Fitting a Nanobody to a PTS Sugar Transporter Subunit

A site made of helices and neighbouring loops poses a mixed chemical problem: a binder must cover aromatic and aliphatic side chains while accommodating the backbone groups and charges among them. Here such a site lay on PTS sugar transporter subunit IIA from Selenomonadaceae, and the binder was a nanobody of 118 residues. All structures and binding changes described here were predicted by computation, not observed in experiments.

Target sequence: MKMIFVANEHLATALQESLAGYFDRPDTAAVDFCYPDHEAGTRRLAKILSEALDRNPAENFLILADTFGSTAYNETSLLLSRTGLSGRAVVVTGMNLPMAIKYYGLKDAVSLGYLHELQEDAAKESYAG

Starting nanobody: QVQLVESGGGLVQPGGSLRLSCVASGFTSNFYTMNWFRQAPGKEREFVAGVLSFFGDTYYADSVKGRFTVSRDDAKNTVYLQMNSLKPEDTGVYYCKRIGRKGGSELWGQGTQVTVSS

Predicted starting complex, target first:
């Protein structure tokens, strides 16, 4: 599946570059939603999704977002809804480098449903603390 | 150069146990993912279990959860797959695959045959 970083400003690109310290030439994309032109970020994300589907019409998407409710998160969620891709994507918020390492190591070995359940199990574990 | 060598396969009866080994050599990073896959005759390779080396997290396919356990011996550069309560549907060639930095991050081993039959 295709892994994509989305964030306000430059965090998505920074995290993508940091991931390259742990994996050889990781196959990811990054979309920075920079003030004041957030539409440029949305257009770039739409192009990435379209190109991935042109290469593999059955492609699924793993999207790591900076934080719940950010412009990057909200624009991503809206785009997935408008394009009918919500059922073919997992969006994980609160992204950081350990999370990126974990998900990149699993994304081509496991199903979309497995990743969705993994996200839910992690939320249960944090609630107990 | 990174090399992966699987061993420990064999013929066992249903309900039996086997322990597979994946020995890695030549890698230079302490960050990696090691995934076990299996391929039954006429089928695609499928995920069985995996481990993130630095964080110690382990992951299992639903079909093996509770029966298989991944473990590590970092001093020997070895990842193990303990397979208990084996079923005929566990039959196949088992492969390990390492994902990591530099020098063979997409390397497969040659596989080890596991056969579960009466």
């Amino acid at each position: 599946m295709k892994m994509i970083f989305v964030a306000n400003e430059h965090l998505a690109t920074a995290l993508q570059e940091s991931l390259a310290g742990y994996f050889d030439r990781p196959d990811t994309a990054a979309v920075d939603f920079c003030y004041p032109d957030h539409e440029a970020g949305t257009r770039r994300l739409a192009k990435i999704l379209s190109e991935a589907l042109d290469r593999n019409p059955a492609e699924n998407f793993l999207i790591l977002a900076d934080t719940f409710g950010s412009t990057a998160y909200n624009e991503t969620s809206l785009l997935l809804s408008r394009t009918g891709l919500s059922g073919r994507a997992v969006v994980v918020t609160g992204m950081n480098l350990p999370m990126a390492i974990k998900y990149y190591g699993l994304k081509d070995a496991v199903s979309l449903g497995y990743l969705h359940e993994l996200q839910e199990d992690a939320a249960k574990e944090s609630y107990a603390g | 150069q990174v090399q992966l060598v699987e061993s420990g396969g064999g013929l066992v009866q249903p309900g039996g146990s086997l322990r597979l080994s994946c020995v890695a050599s030549g890698f230079t990073s302490n960050f990696y993912t090691m995934n076990w896959f299996r391929q039954a005759p006429g089928k695609e390779r499928e995920f069985v279990a995996g481990v993130l080396s630095f964080f110690g997290d382990t992951y299992y396919a639903d079909s093996v959860k509770g029966r298989f356990t991944v473990s590590r011996d970092d001093a020997k550069n070895t990842v193990y797959l303990q397979m208990n309560s084996l079923k005929p549907e566990d039959t196949g060639v088992y492969y390990c695959k390492r994902i990591g930095r530099k020098g063979g991050s997409e390397l497969w081993g040659q596989g080890t045959q596991v056969t579960v039959s009466s």

Residues are numbered sequentially along each chain, not by an antibody scheme. At the start, the nanobody's framework residues F37 and F47 lay against target A109, CDR1 reached target Y22 and G105, and CDR2 covered the helical surface around target K102. CDR3 ran beside target G21 to D24. Each round introduced mutations into the running best, initially this design.

Round 1 made two mutations in CDR2, L52→N and F54→Y. L52 had rested against target K102, while F54 had no consistent partner. The variant was a better predicted binder and became the running best. N52 made no steady contact, but Y54 settled against target Y22 and I101, and binder R101 lost its packing with target G21. The new aromatic contact may have outweighed the losses, although neither mutation was tested alone.

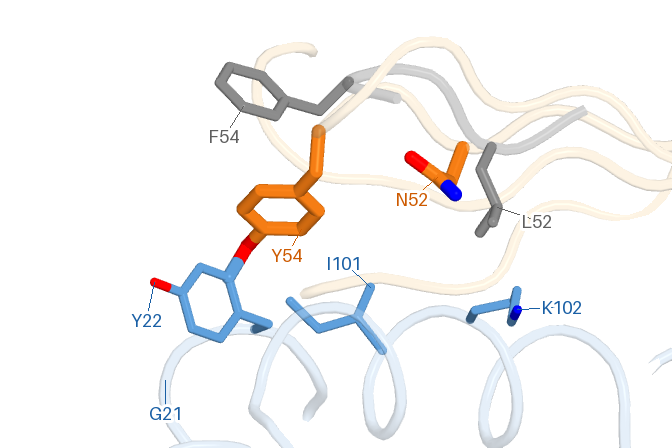
Binder mutations L52→N and F54→Y near target G21, Y22, I101 and K102, with old side chains in gray, new ones in orange and target residues in blue. Throughout, dashed lines are the polar contacts of just the one model drawn; the description keeps to bonds found in a majority of the models.

Round 2 combined Y59→D in CDR2 with K102→R in CDR3. Y59 had lain across target K102, L106 and L118, and the backbone of the binder's own K102 had hydrogen-bonded to target D24. Predicted binding was greatly reduced, and the pair was discarded. No reliable bound arrangement emerged. A plausible cause was the exchange of a broad ring for a short, charged side chain beside two leucines.

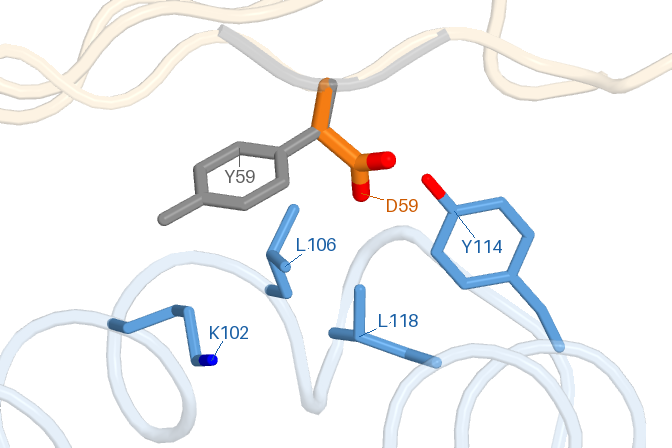
Binder Y59→D beside target K102, L106, Y114 and L118.

In round 3, CDR3 received G100→Y and R101→Y. G100 had only grazed target Y22, F23 and D24, whereas R101 had leaned on target Y22 and hydrogen-bonded to the backbone of target A20. These mutations were expected to hurt badly and were not kept. The nanobody could not be placed with confidence, perhaps because a loop passing so near the target had no room for a ring in place of glycine.

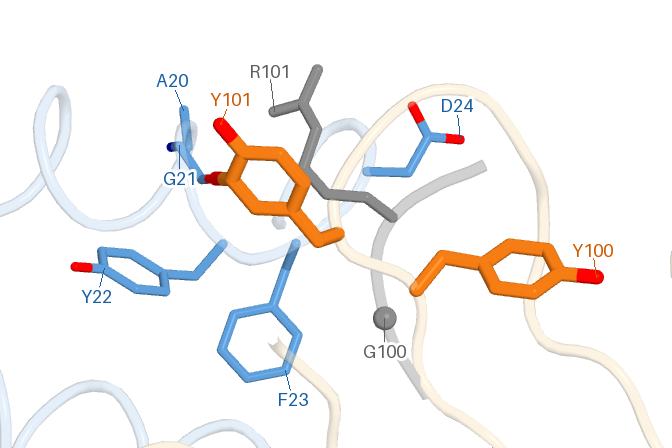
Binder G100→Y and R101→Y alongside target A20 to D24.

Round 4 paired F55→Y in CDR2 with I99→S in CDR3. F55 had touched target P98, and I99 had contacted target F23 and G105. The result was a poorer predicted binder, so the running best stood. Y55 hydrogen-bonded to target Y22 and met target L97, P98 and I101, while S99 still reached target F23. The nanobody shifted, however, gaining framework contacts but losing those from its T33 and N35 to target G105, and from its F47 to target A109. The new interactions apparently did not repay the loss of the original seating.

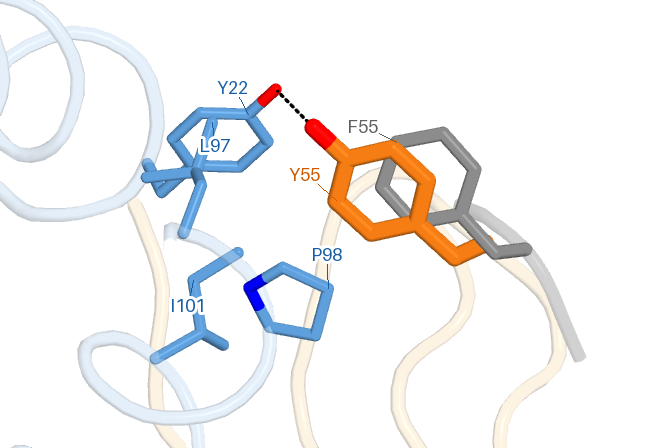
Binder F55→Y with target Y22, L97, P98 and I101.

Round 5 tried Y59→L and I99→M, replacing the ring that covered target K102, L106 and L118 and the branched side chain against target F23 and G105. The pair was predicted to impair binding severely and was dropped. No dependable complex was obtained. Both replacements were hydrophobic, which suggested that shape also mattered at one or both positions.

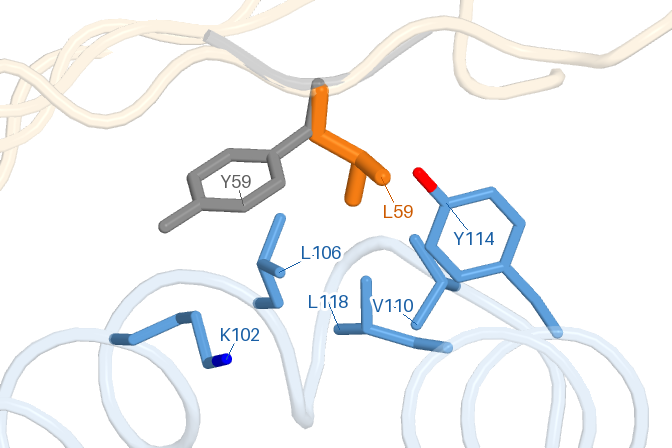
Binder Y59→L among target K102, L106, V110, Y114 and L118.

Round 6 introduced Y54→F and R101→L. Y54 had contacted target Y22 and I101, and R101 had met target Y22 and the backbone of target A20. Predicted binding was essentially unchanged, and the running best was retained. Both new residues kept the old packing and added target F23, and binder G100 formed a backbone hydrogen bond with target D24. These gains may have offset the lost bond to target A20. Neither the hydroxyl at binder position 54 nor the charge at 101 seemed indispensable.

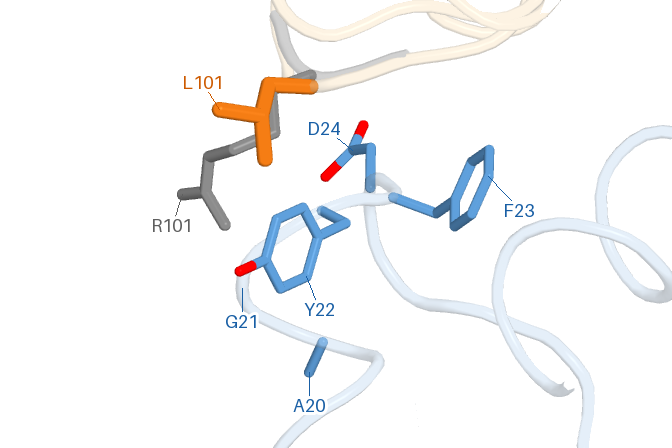
Binder R101→L next to target A20 to D24.

Round 7 made T33→V in CDR1 and F55→L in CDR2, where the old residues had touched target G105 and P98, respectively. Together they were predicted to improve binding, and both were carried forward. V33 reached target F23 as well as G105, while L55 only brushed target P98. Binder F31 gained contacts with target F23 and I101, and Y54 with target P98, though I99 left target G105. Valine resembles threonine with a methyl in place of the hydroxyl, so it probably suited this nonpolar spot, but its contribution was not isolated.

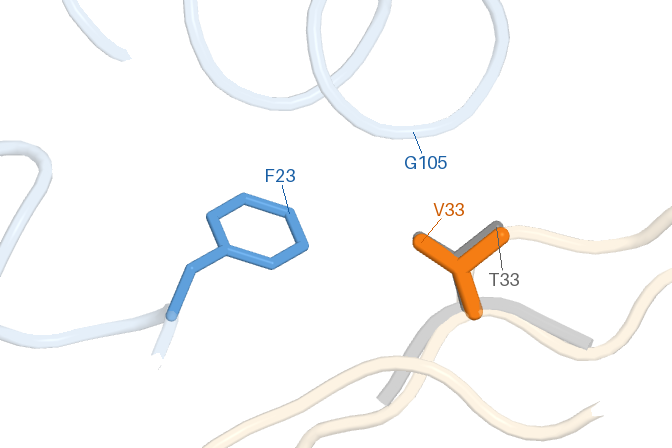
Binder T33→V with target F23 and G105.

In round 8 the mutations were Y54→L and R101→K. By then Y54 lay against target Y22, P98 and I101, and R101 ran along target G21 to F23 while bonding to the backbone of A20. The pair was predicted to be harmless but offered no clear gain, and it was not adopted. L54 touched only target Y22, whereas K101 preserved the hydrogen bond and most of the packing. Lysine, also long and positively charged, appeared to be a reasonable stand-in for arginine.

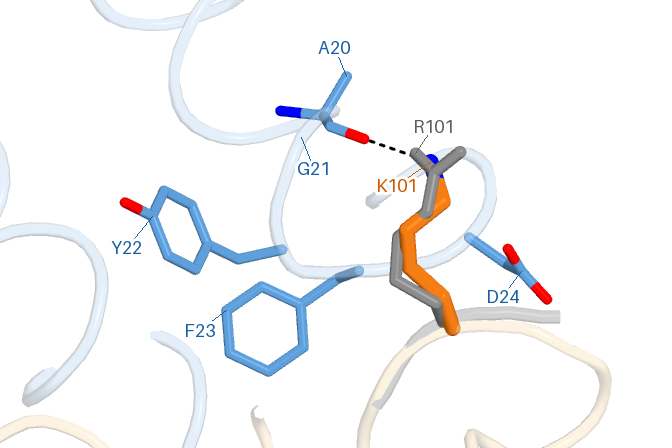
Binder R101→K beside target A20 to D24.

Round 9 combined N52→I with I99→H. N52 had scarcely reached target K102, and I99 had rested on target F23. This variant was a much poorer predicted binder and was set aside. I52 met target Y22 and I101, and H99 met target F23 and G105, but the nanobody moved. Its F31 lost target F23 and I101, and its V33 lost target G105. As in round 4, local gains seemed to come at the expense of the CDR1 fit.

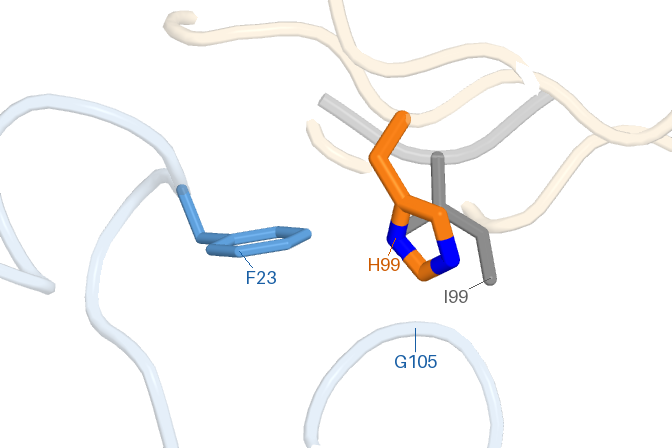
Binder I99→H near target F23 and G105.

Round 10 joined Y59→L to I99→W. The tyrosine had spanned target K102, L106 and L118, and the isoleucine had touched target F23. The combination was predicted to be very harmful, leaving the running best in place. No trustworthy binding geometry was found. Loss of the tyrosine was the factor shared with rounds 2 and 5, although the bulky tryptophan could also have crowded the interface.

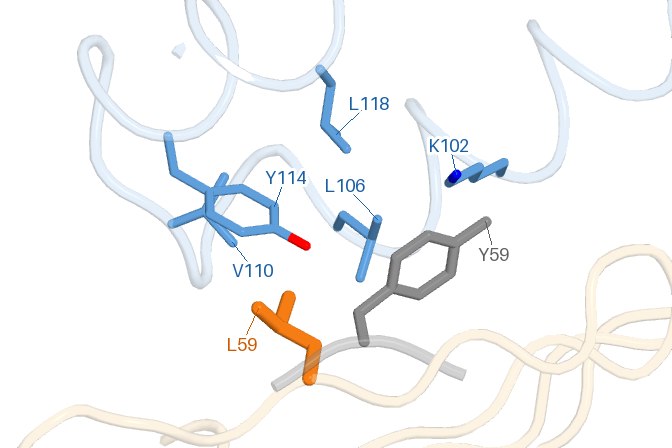
Binder Y59→L with target K102, L106, V110, Y114 and L118.

Round 11 enlarged two residues through V33→Y and G100→L. V33 had sat against target F23 and G105, and G100 had shared a backbone hydrogen bond with target D24. Predicted binding was sharply reduced, and neither mutation was kept. Y33 contacted target I101, K102 and G105 and bonded to the backbone of that lysine, but no longer met target F23. L100 had no steady partner, and binder R101 changed its hydrogen bonds and came away from target Y22 and F23. The added bulk probably pushed CDR3 off these two rings.

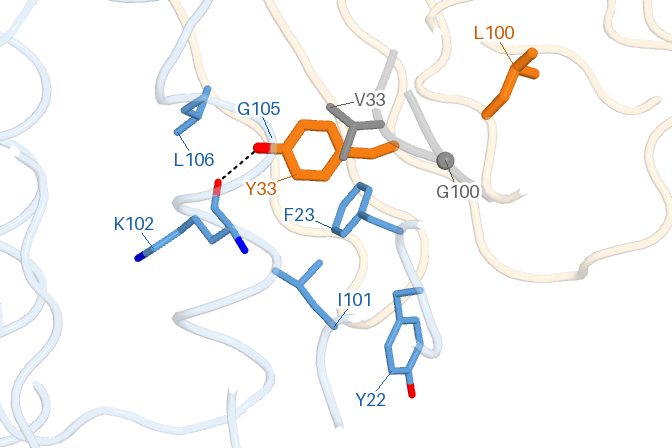
Binder V33→Y and G100→L with target Y22, F23, I101, K102, G105 and L106.

Round 12 made M34→V in CDR1 and S105→G in CDR3. M34 had no regular contact with the target, while S105 had touched target D24. The mutations were expected to help, and the variant became the running best. Neither new residue engaged the target steadily, so the contacts did not explain the gain. An indirect effect on loop conformation was possible.

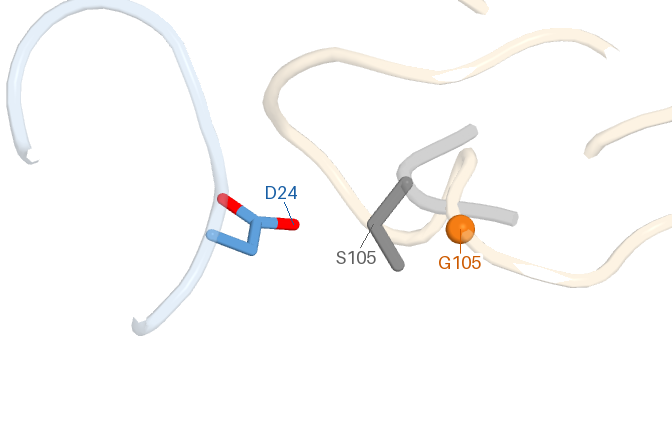
Binder S105→G near target D24.

Round 13 brought F31→L into CDR1 and G103→P into CDR3. In the running best, F31 no longer held a steady contact, and G103 only skimmed target D24. Predicted binding was improved, and both mutations were retained. Neither L31 nor P103 touched the target consistently. Binder K102 now lay against target D24, though also near the like charge of target R25, and binder R101 lost a backbone bond to target Y22. Binder E106 was no longer close to target D108. Proline may have stiffened the loop in a shape that eased this acidic repulsion, but the mixed changes left the cause uncertain.

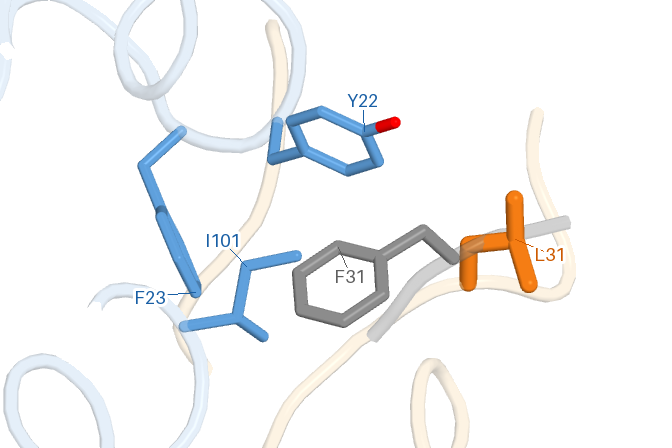
Binder F31→L with target Y22, F23 and I101.

Round 14 tested V33→D and Y54→V. V33 had contacted target F23 and G105, while Y54 had nestled against target Y22, F23 and I101 and bonded to the backbone of Y22. The pair was predicted to impair binding greatly and was rejected. The complex could not be modelled with confidence. Burying a carboxylate beside a phenylalanine was probably costly, and valine may have been too short to replace the tyrosine.

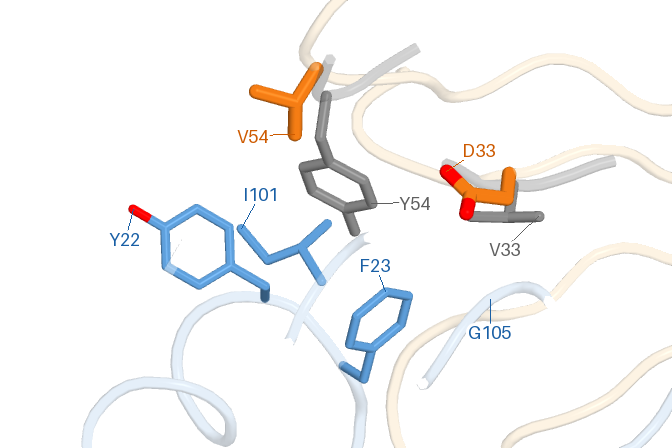
Binder V33→D and Y54→V near target Y22, F23, I101 and G105.

Round 15 made V33→S and G100→N, altering the residue against target F23 and G105 and the one bonded to the backbone of target D24. The variant was a far poorer predicted binder and was not carried forward. It had no well-defined position on the target. Serine offered less nonpolar surface than valine or threonine, and asparagine may have disturbed a backbone geometry suited to glycine. Either could have been responsible.

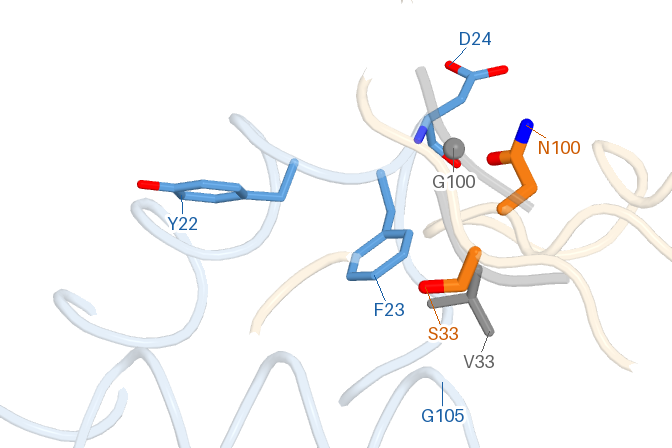
Binder V33→S and G100→N near target Y22, F23, D24 and G105.

The best design overall was that of round 13, carrying F31→L, T33→V, M34→V, L52→N, F54→Y, F55→L, G103→P and S105→G. It was a far better predicted binder than the starting nanobody, and its interface was modelled with confidence.

Final nanobody: QVQLVESGGGLVQPGGSLRLSCVASGFTSNLYVVNWFRQAPGKEREFVAGVNSYLGDTYYADSVKGRFTVSRDDAKNTVYLQMNSLKPEDTGVYYCKRIGRKPGGELWGQGTQVTVSS

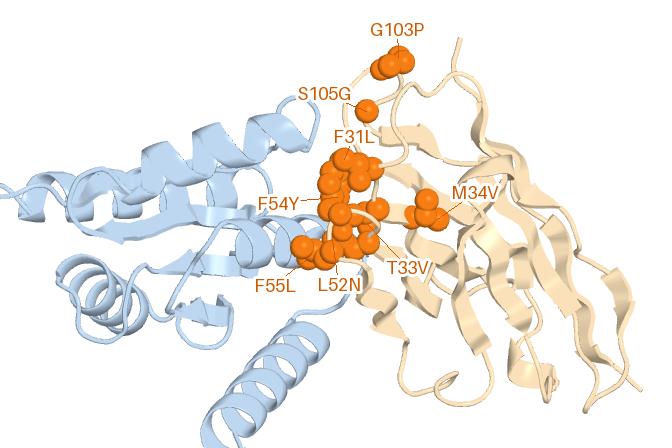
The whole final complex, with the target in pale blue, the binder in pale orange and side chains that differ from the start as orange spheres.

For this target, the predictions favored close nonpolar cover of its Y22, F23, I101 and G105. The binder supplied this with compact, branched V33 and I99 and with Y54, where phenylalanine or leucine was also tolerated in the pairs tried. Binder L55 covered target P98, I101 and K102, and the ring of Y59 spanned target K102, L106 and L118. Binder N35, F37 and F47 held the region from target G105 to V110 but were never varied. In CDR3, the predictions favored glycine at 100, bonded to the backbone of target D24, while position 101 accepted arginine, lysine or leucine against target Y22.

The predictions disfavored variants that replaced binder Y59, I99 or G100, or that put aspartate, serine or tyrosine at position 33. Because mutations came in pairs, these preferences remained inferences. New contacts that shifted the whole nanobody accompanied poorer predicted binding, so the favored course was to preserve its seating and make modest changes in and around the contacting loops.